# Mutations in a nanobody designed against an actinomycete acyl carrier protein

The target was an acyl carrier protein from Actinomycetes.

Target sequence: MTEATRSTPTEVRTEEDVRESVTAIVTELAPNPEQIEGAGDSRLVEDLGFHSLALLELAFTLEDEFELPPIDETTARKIVTIDAVVEHVTGILRERGEMAS

Starting nanobody (numbered sequentially, not by an antibody scheme): DVQLVESGGGLVQAGGSLRLSCAASGFTSSTLAMYWGRQAPGKGREWVSGIEPSSGYIAYASSVKGRFTISRDNAKNTLYLQMNNLKPEDTALYYCAKTDVPGPGYAYWGQGTQVTVSS

Modelled complex:
Amino acid sequence: MTEATRSTPTEVRTEEDVRESVTAIVTELAPNPEQIEGAGDSRLVEDLGFHSLALLELAFTLEDEFELPPIDETTARKIVTIDAVVEHVTGILRERGEMAS
Amino acid sequence: DVQLVESGGGLVQAGGSLRLSCAASGFTSSTLAMYWGRQAPGKGREWVSGIEPSSGYIAYASSVKGRFTISRDNAKNTLYLQMNNLKPEDTALYYCAKTDVPGPGYAYWGQGTQVTVSS
């Protein structure tokens, strides 16, 4: 068993790596994935069709993928676009020293 | 005053069944997405099943699909989770919750009811 196994795939990432992973997750879970134009400014609810359960599945998936703390209600209200998801994830990873720059 | 009170947990043998209830007060549960989550000791929380308000659309986590059934009784403002063919890995504190946020995230959770499945 290697030390710090959980850190191997997520220990250091670029913003591009995070954006790619987030976009893949959002595309997989979105009711209207074909509306991912320009990627970053697509709105989760209004453009991609996320209903309440899909948003919840997204939250759990992001938390599992990036080992995030639970996304609380206040934070969730700010995360309305793909860009906002990326900013939230990168912010936490940067705080933990897990971003390449 | 918003409250969610879970009940129906307990100790059960593998292969057995339990029915969980979640009594909601302070809001009309049929107007919100409602769901069950669970957390086993030493593990992160896991989404189990949810039901949308208007459409009645229902989703299940793959680990419980075919064994668990979510339902609601709007007259009683109560959410249910029928759990069949229980397995030791289903052992967890089960929570019901509501969500009315526009983004991915945490909803208001009850205190939970313990389900323990013995092998």

All structures and binding outcomes described here were predicted by computation, and none came from an assay.

## The three binding loops

The first mutant carried A33V in CDR1. The starting design could not be placed reliably on the target, so its Ala33 had no assignable contacts. When A33V was applied, binding was predicted to remain about the same. The mutant also lacked a dependable pose, suggesting that a slightly larger side chain here was not enough to anchor the binder. The starting design remained the current lead.

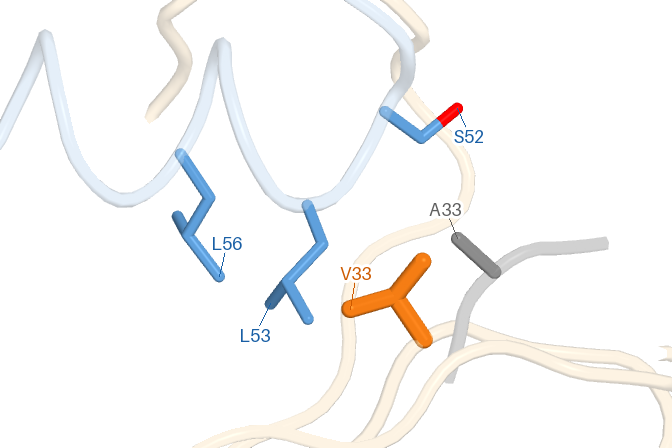
A33V is shown with target Ser52, Leu53 and Leu56, with the old side chain in gray, the new one in orange and target residues in blue. Here and below, any dashes link polar atoms that lie close in one sampled model; the discussion ignores those that don't recur across predictions.

Y57F removed the hydroxyl from Tyr57 in CDR2, which likewise had no defined partner. Computationally, the binder carrying Y57F bound comparably to the current lead. Its position on the target was still uncertain, leaving no contacts to interpret, and the mutation was not kept.

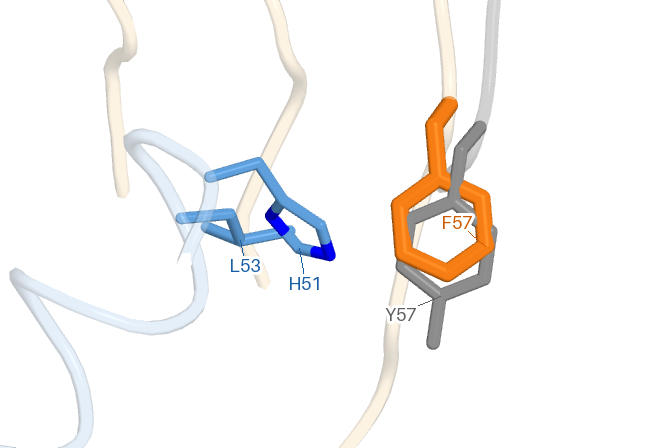
Y57F is shown with target His51 and Leu53.

The binder was next altered by Y57I in CDR2 together with G103L in CDR3, where neither original residue had an established contact. Its predicted grip on the target was thereby tightened. A well-defined pose emerged, with binder Ile57 against target His51 and binder Leu103 against target Ile71, Asp72, Glu73 and Ala76. Leucine plausibly supplied a hydrophobic anchor that glycine could not, and isoleucine may have fitted the histidine better than tyrosine, but their contributions could not be separated. The double mutant became the current lead.

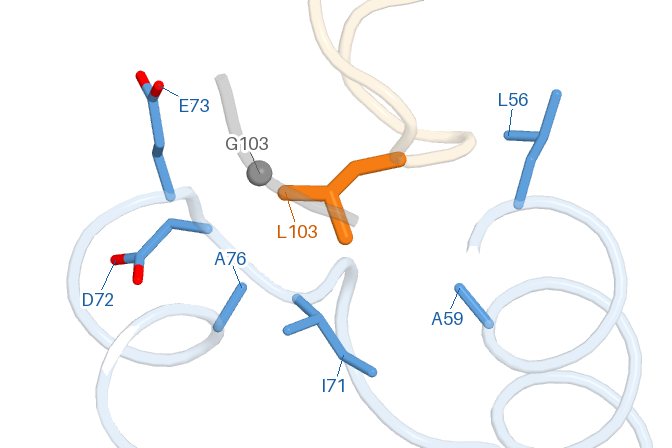
G103L is shown with target Leu56, Ala59, Ile71, Asp72, Glu73 and Ala76, with the earlier binder superimposed on the new pose.

Y106I replaced a CDR3 tyrosine that lay against target Asp72 and formed a hydrogen bond to the backbone of target Glu73. In summary, the prediction for Y106I was a setback. The binder could no longer be positioned with confidence. Isoleucine is shorter and has no polar group on its side chain, so loss of the link to Glu73 was a likely cause. Tyr106 was retained.

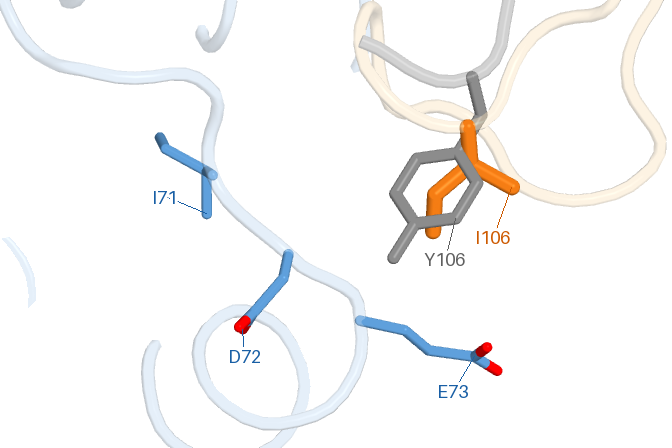
Y106I is shown with target Ile71, Asp72 and Glu73.

I57F put an aromatic ring in place of the CDR2 isoleucine that rested on target His51. Binding was modelled for I57F, and the mutation hurt it. No reliable pose remained even though binder Leu103 was present, which indicated that position 57 mattered in its own right. A compact, branched side chain may have suited the surface beside His51 better than a broad ring. Ile57 was kept.

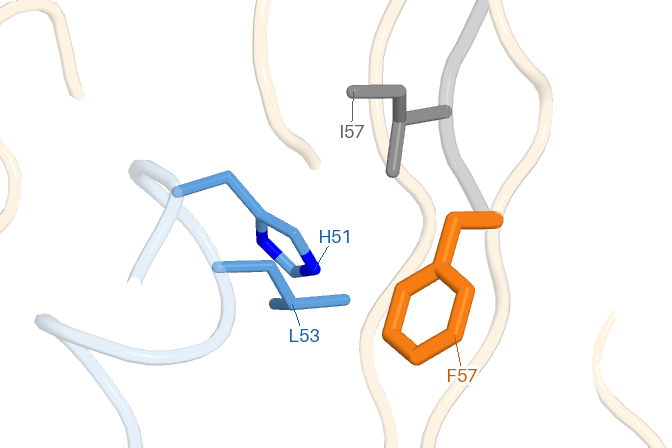
I57F is shown with target His51 and Leu53.

## The CDR3 tip and CDR2

G105A added a methyl group to a CDR3 glycine that only grazed target Pro70. When G105A was applied, contact with the target was expected to strengthen. Ala105 brushed target Pro70 and Ile71, too lightly for these contacts to explain the gain convincingly. Because alanine allows fewer backbone conformations than glycine, it may also have steadied the loop that presented Leu103. G105A was carried forward in the current lead.

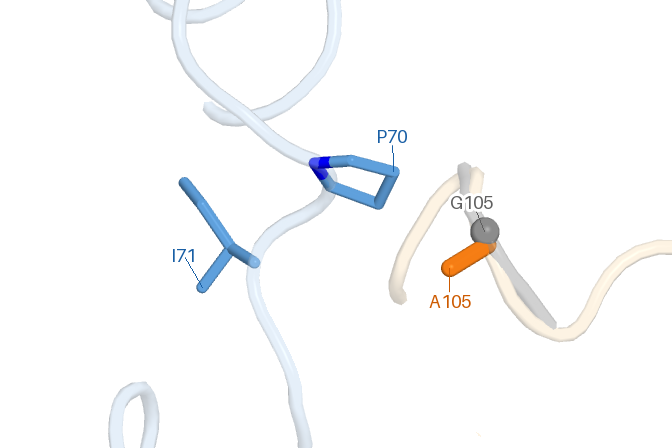
G105A is shown with target Pro70 and Ile71.

P104S changed the adjacent CDR3 proline, which sat against Leu56, Ala59, Phe60 and Glu63 on a target helix. Computationally, the binder carrying P104S bound unfavorably compared with the current lead. The pose shifted, and Ser104 instead formed a hydrogen bond to the backbone of target Ile71 and touched target Glu73. Binder Arg45 gained a salt bridge to target Glu63, while binder Glu52 and Val101 gained packing with target Ser52 and Arg77, respectively. However, binder Ile57 left target His51, and Leu103 left target Ile71 and Asp72. The new interactions apparently did not make up for the packing lost around the proline and these other side chains, and Pro104 was retained.

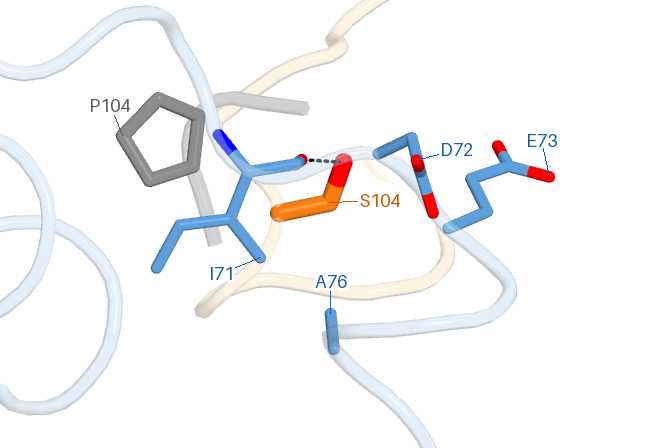
P104S is shown with target Ile71, Asp72, Glu73 and Ala76, with the earlier binder superimposed on the new pose.

The binder was then altered by L103F, at the CDR3 leucine that contacted target Ile71, Asp72, Glu73 and Ala76. Its modelled grip was thereby loosened. Phe103 kept target Ile71 and Ala76 and reached target Ala59, but gave up Asp72 and Glu73. Target Ser52 gained a hydrogen bond from binder Glu52 and lost its packing with binder Pro102. Hydrophobicity alone thus seemed insufficient, as the flat ring probably matched the site less well than the branched leucine, which was kept.

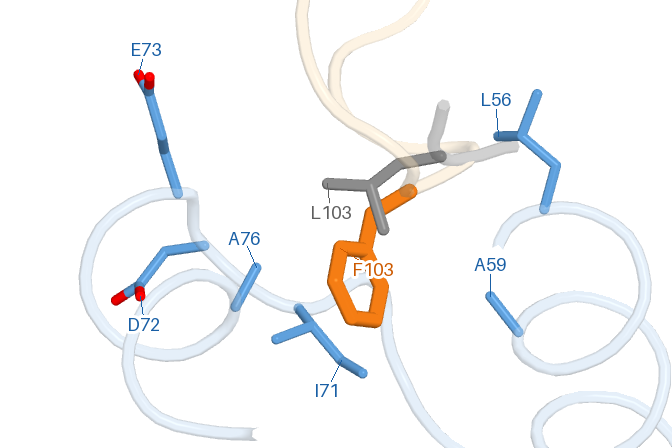
L103F is shown with target Leu56, Ala59, Ile71, Asp72, Glu73 and Ala76.

E52R reversed the charge of Glu52 in CDR2, which formed a hydrogen bond to the backbone of target Ser52 and lay against target Leu53. The prediction for E52R amounted to a large setback, and no trustworthy pose was obtained. A carboxylate can accept hydrogen bonds from backbone amides, such as those left exposed at the start of a helix. Arginine cannot take that role and is also bulkier, either of which could have accounted for the loss. Glu52 stayed in the current lead.

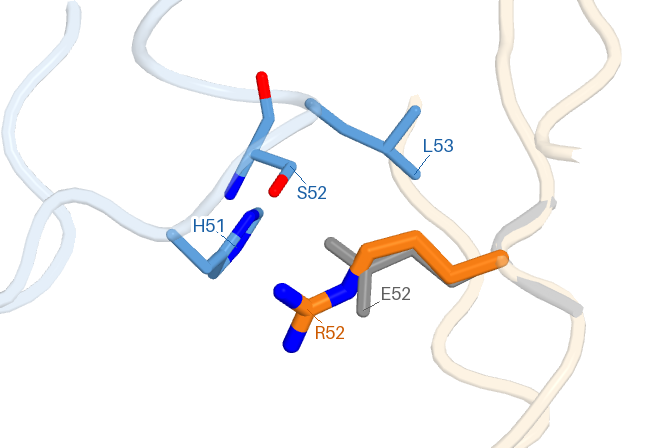
E52R is shown with target His51, Ser52 and Leu53, with the mutant superimposed on the earlier design's pose.

P104V placed a nonpolar residue of similar size at the CDR3 proline that contacted target Leu56, Ala59, Phe60 and Glu63. Binding was evaluated for P104V, which was predicted to hurt it. The binder moved, leaving Val104 against target Glu73 and separating Leu103 from target Ile71, Asp72 and Glu73. Binder Glu52, Thr99 and Pro102 picked up packing with target Ser52, Leu56 and Leu55, respectively. Since both serine and valine disturbed the pose, proline probably contributed through its ring shape and constrained backbone as well as its nonpolar surface. The mutation was discarded.

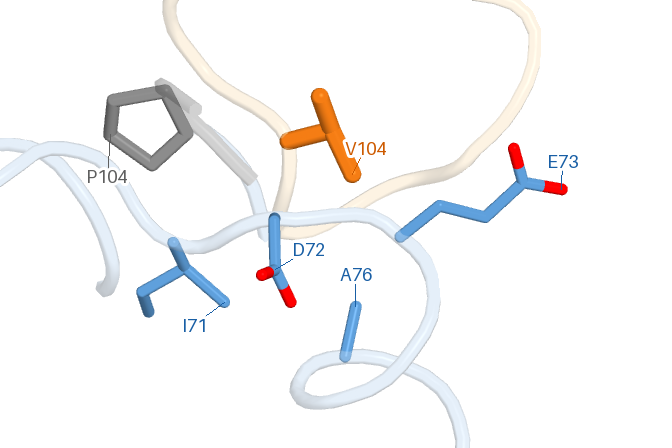
P104V is shown with target Ile71, Asp72, Glu73 and Ala76, with the earlier binder superimposed on the new pose.

## CDR1

A33I enlarged Ala33 in CDR1, which made no persistent contact with the target. When A33I was applied, binding was predicted to strengthen greatly. Ile33 lightly touched target Ser52, Leu53 and Leu56, and binder Glu52 gained packing against target Ser52. These contacts were modest for so large an effect, although isoleucine may have filled a gap beside the two leucines and supported the neighboring glutamate. Valine had been tried only in a binder without a settled pose, so the two substitutions were not directly comparable. The A33I mutant became the current lead.

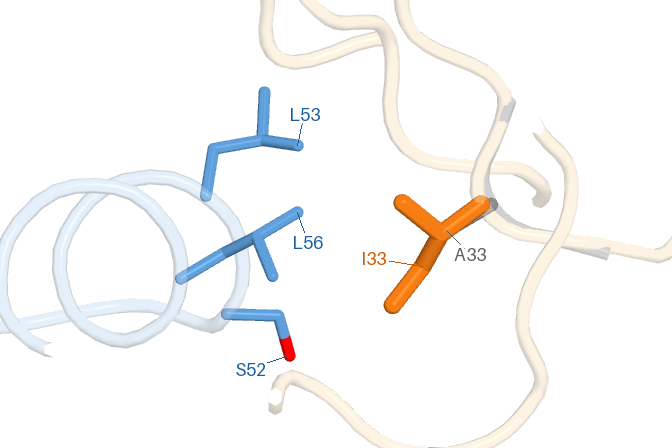
A33I is shown with target Ser52, Leu53 and Leu56.

T28S removed a methyl group from Thr28, another CDR1 residue without a stable partner on the target. Computationally, the binder carrying T28S bound about as well as the current lead. Ser28 made no lasting contact either, as expected for a conservative change outside the interface. The mutation was not adopted.

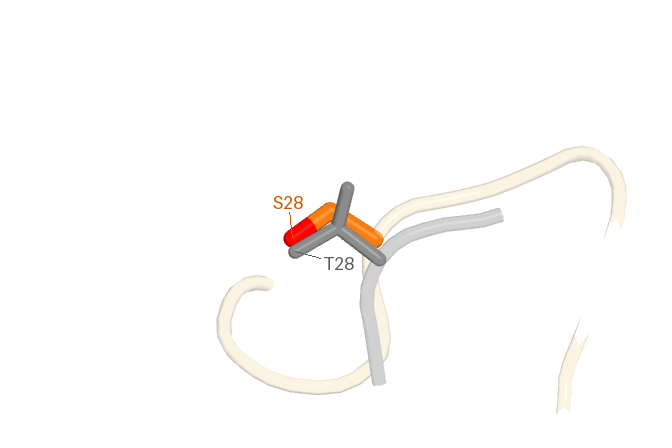
T28S is shown with no target residue near enough to be drawn.

## CDR3 and its neighboring loops

The binder was altered by V101R, at a CDR3 valine that leaned on target Glu73. Its predicted grip stayed much as it was. Arg101 formed a salt bridge with the same glutamate, but the costs of desolvating the charges and ordering a long side chain may have cancelled the benefit. Val101 was retained.

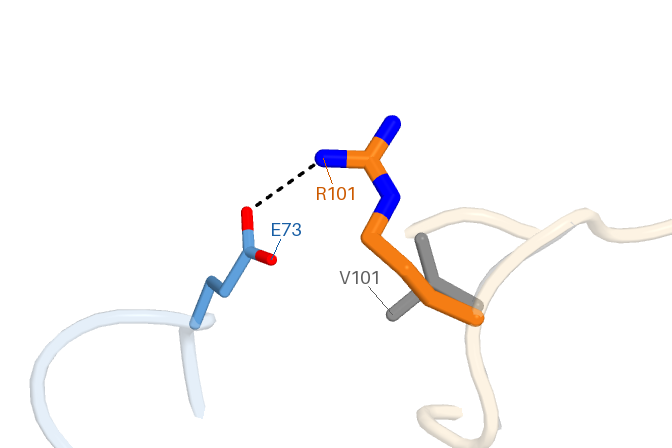
V101R is shown with target Glu73.

P102T and P104V together replaced both CDR3 prolines. In the current lead, Pro102 contacted target Ser52 and Leu55, and Pro104 contacted target Leu56, Ala59 and Phe60. In summary, the pair was a large predicted setback. Thr102 preserved the contacts of its proline, whereas Val104 kept only Phe60. Binder Val101 lost target Glu73 and Leu103 lost target Ile71 and Asp72, although binder Arg45 gained a salt bridge to target Glu63. The loop had probably lost some of its shape, but this mutant could not apportion the effect between the mutations. Neither was kept.

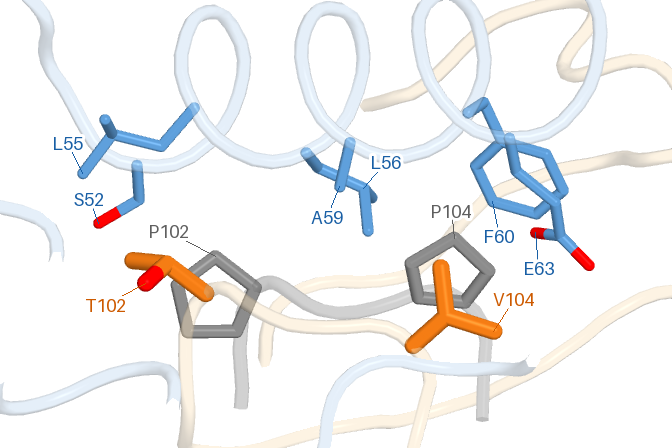
P102T and P104V are shown with target Ser52, Leu55, Leu56, Ala59, Phe60 and Glu63.

Y106R replaced the CDR3 tyrosine, which now lay against target Asp72 and Glu73 and retained its hydrogen bond to the Glu73 backbone. Binding was modelled for Y106R, which neither helped nor hurt it. Arg106 formed a salt bridge with target Glu73, while binder Val101 lost its contact there. Taken with Y106I, this suggested that the position needed a long side chain able to make a polar interaction with Glu73, and that an aromatic ring was optional. The current lead kept Tyr106.

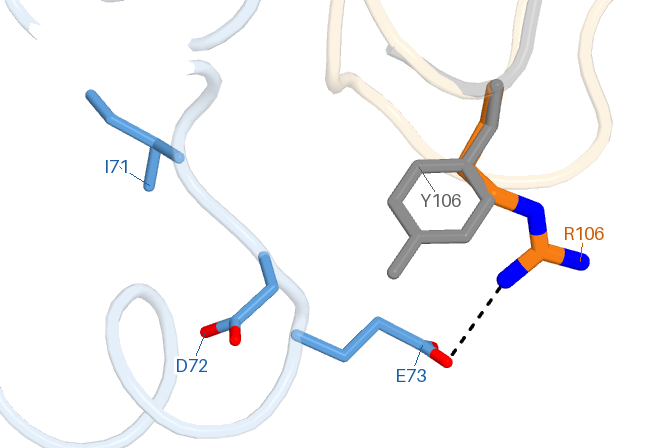
Y106R is shown with target Ile71, Asp72 and Glu73.

I33A and I57Y restored the starting residues at a CDR1 position that brushed target Ser52, Leu53 and Leu56 and a CDR2 position that rested on target His51. When both were applied, binding was expected to weaken sharply. Ala33 only grazed target Leu53, while Tyr57 stayed against His51 and added a hydrogen bond to it. The earlier gain from A33I made its reversal a likely contributor, but the share due to tyrosine was not isolated. The added hydrogen bond evidently did not compensate, and both isoleucines were retained.

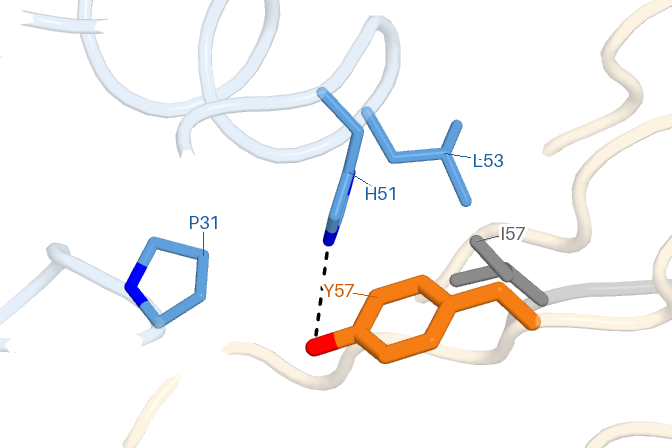
I57Y is shown with target Pro31, His51 and Leu53.

P104V was tested alone again, now in the presence of Ile33, where Pro104 sat against target Leu56, Ala59 and Phe60. Computationally, this mutant bound far less favorably than the current lead. The pose changed, and Val104 moved to target Asp72 and Glu73. Binder Arg45 gained packing with target Phe60 and a salt bridge to target Glu63. Binder Leu103 reached target Leu55 but lost Ile71 and Asp72, and binder Tyr106 also lost Asp72. This supported the inference that Pro104 held CDR3 in register, and it suggested that P104V alone could have explained much of the loss in the double proline mutant. Pro104 was again kept.

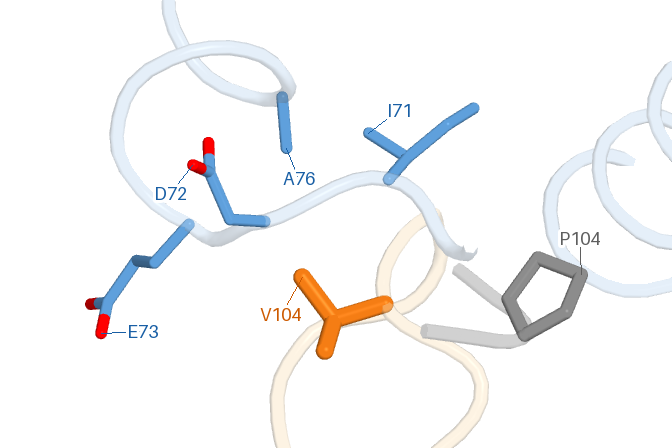
P104V is shown with target Ile71, Asp72, Glu73 and Ala76, with the earlier binder overlaid on the new pose.

The binder was altered by I51V, which shortened a CDR2 isoleucine in glancing contact with target Leu53. Its computed grip was essentially unchanged. Val51 touched Leu53 just as lightly, so the missing carbon probably contributed little to the interface. The mutation was not carried forward.

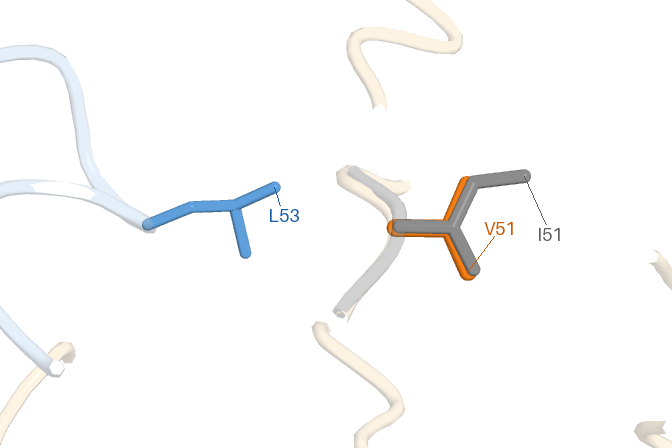
I51V is shown with target Leu53.

P102L replaced the CDR3 proline that lay against target Ser52 and Leu55. The prediction for P102L was a large setback. Leu102 kept target Ser52 but not Leu55, and binder Pro104 lost its contact with target Leu56. Because a larger side chain covered less of the helix and disturbed a nearby residue, a change in loop geometry was a plausible explanation. Pro102 was retained.

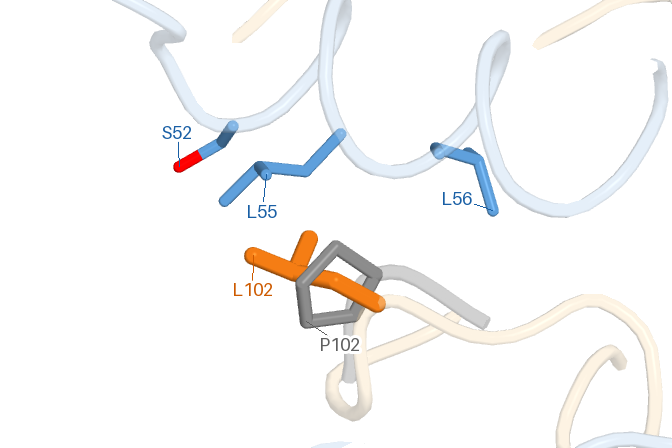
P102L is shown with target Ser52, Leu55 and Leu56.

## The interface as a whole

The best design overall carried A33I, Y57I, G103L and G105A. It had a confidently modelled interface and was predicted to bind far better than the starting nanobody.

Final sequence: DVQLVESGGGLVQAGGSLRLSCAASGFTSSTLIMYWGRQAPGKGREWVSGIEPSSGIIAYASSVKGRFTISRDNAKNTLYLQMNNLKPEDTALYYCAKTDVPLPAYAYWGQGTQVTVSS

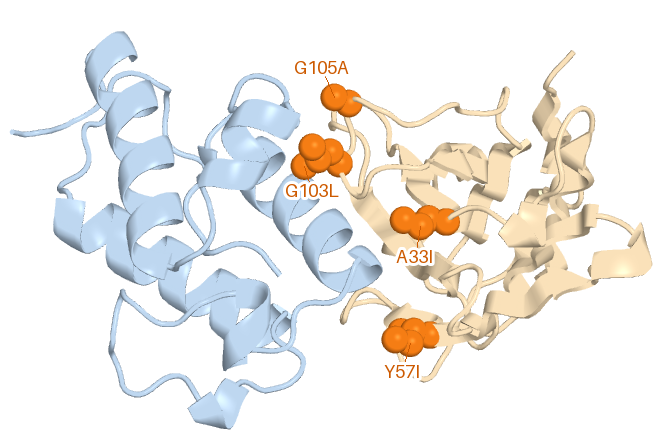
The final complex is shown with the target in pale blue, the binder in pale orange and the side chains that differ from the start as orange spheres.

The predictions favored a binder that covered the largely nonpolar helical face running from target Ser52 to Phe60 and reached across to target Ile71 through Ala76. Binder Pro102 and Pro104 lay on the helical face, Leu103 engaged the second segment, and alanine was preferred to glycine at position 105. Aromatic binder residues that were never mutated completed the cover: Tyr35 met target Leu56 and Phe60, framework Trp47 met target Leu56, Glu57 and Phe60, and framework Trp109 met target Phe60. Binder Ala59, also untested, rested on target Leu53.

Near the start of the helix, the predictions favored isoleucine at binder positions 33 and 57, along with a glutamate at position 52 to accept a backbone hydrogen bond. At position 106 they favored a long side chain with a polar end that could engage target Glu73, with tyrosine and arginine serving about equally.

The predictions argued against replacing either CDR3 proline, placing phenylalanine at position 57 or 103, placing arginine at 52, or placing isoleucine at 106. Conservative changes at binder positions 28 and 51 made little difference, and no mutant that gained a salt bridge to target Glu63 or Glu73 improved predicted binding. Overall, the predictions favored close aliphatic packing, a constrained CDR3 and well-placed polar contacts over added positive charge.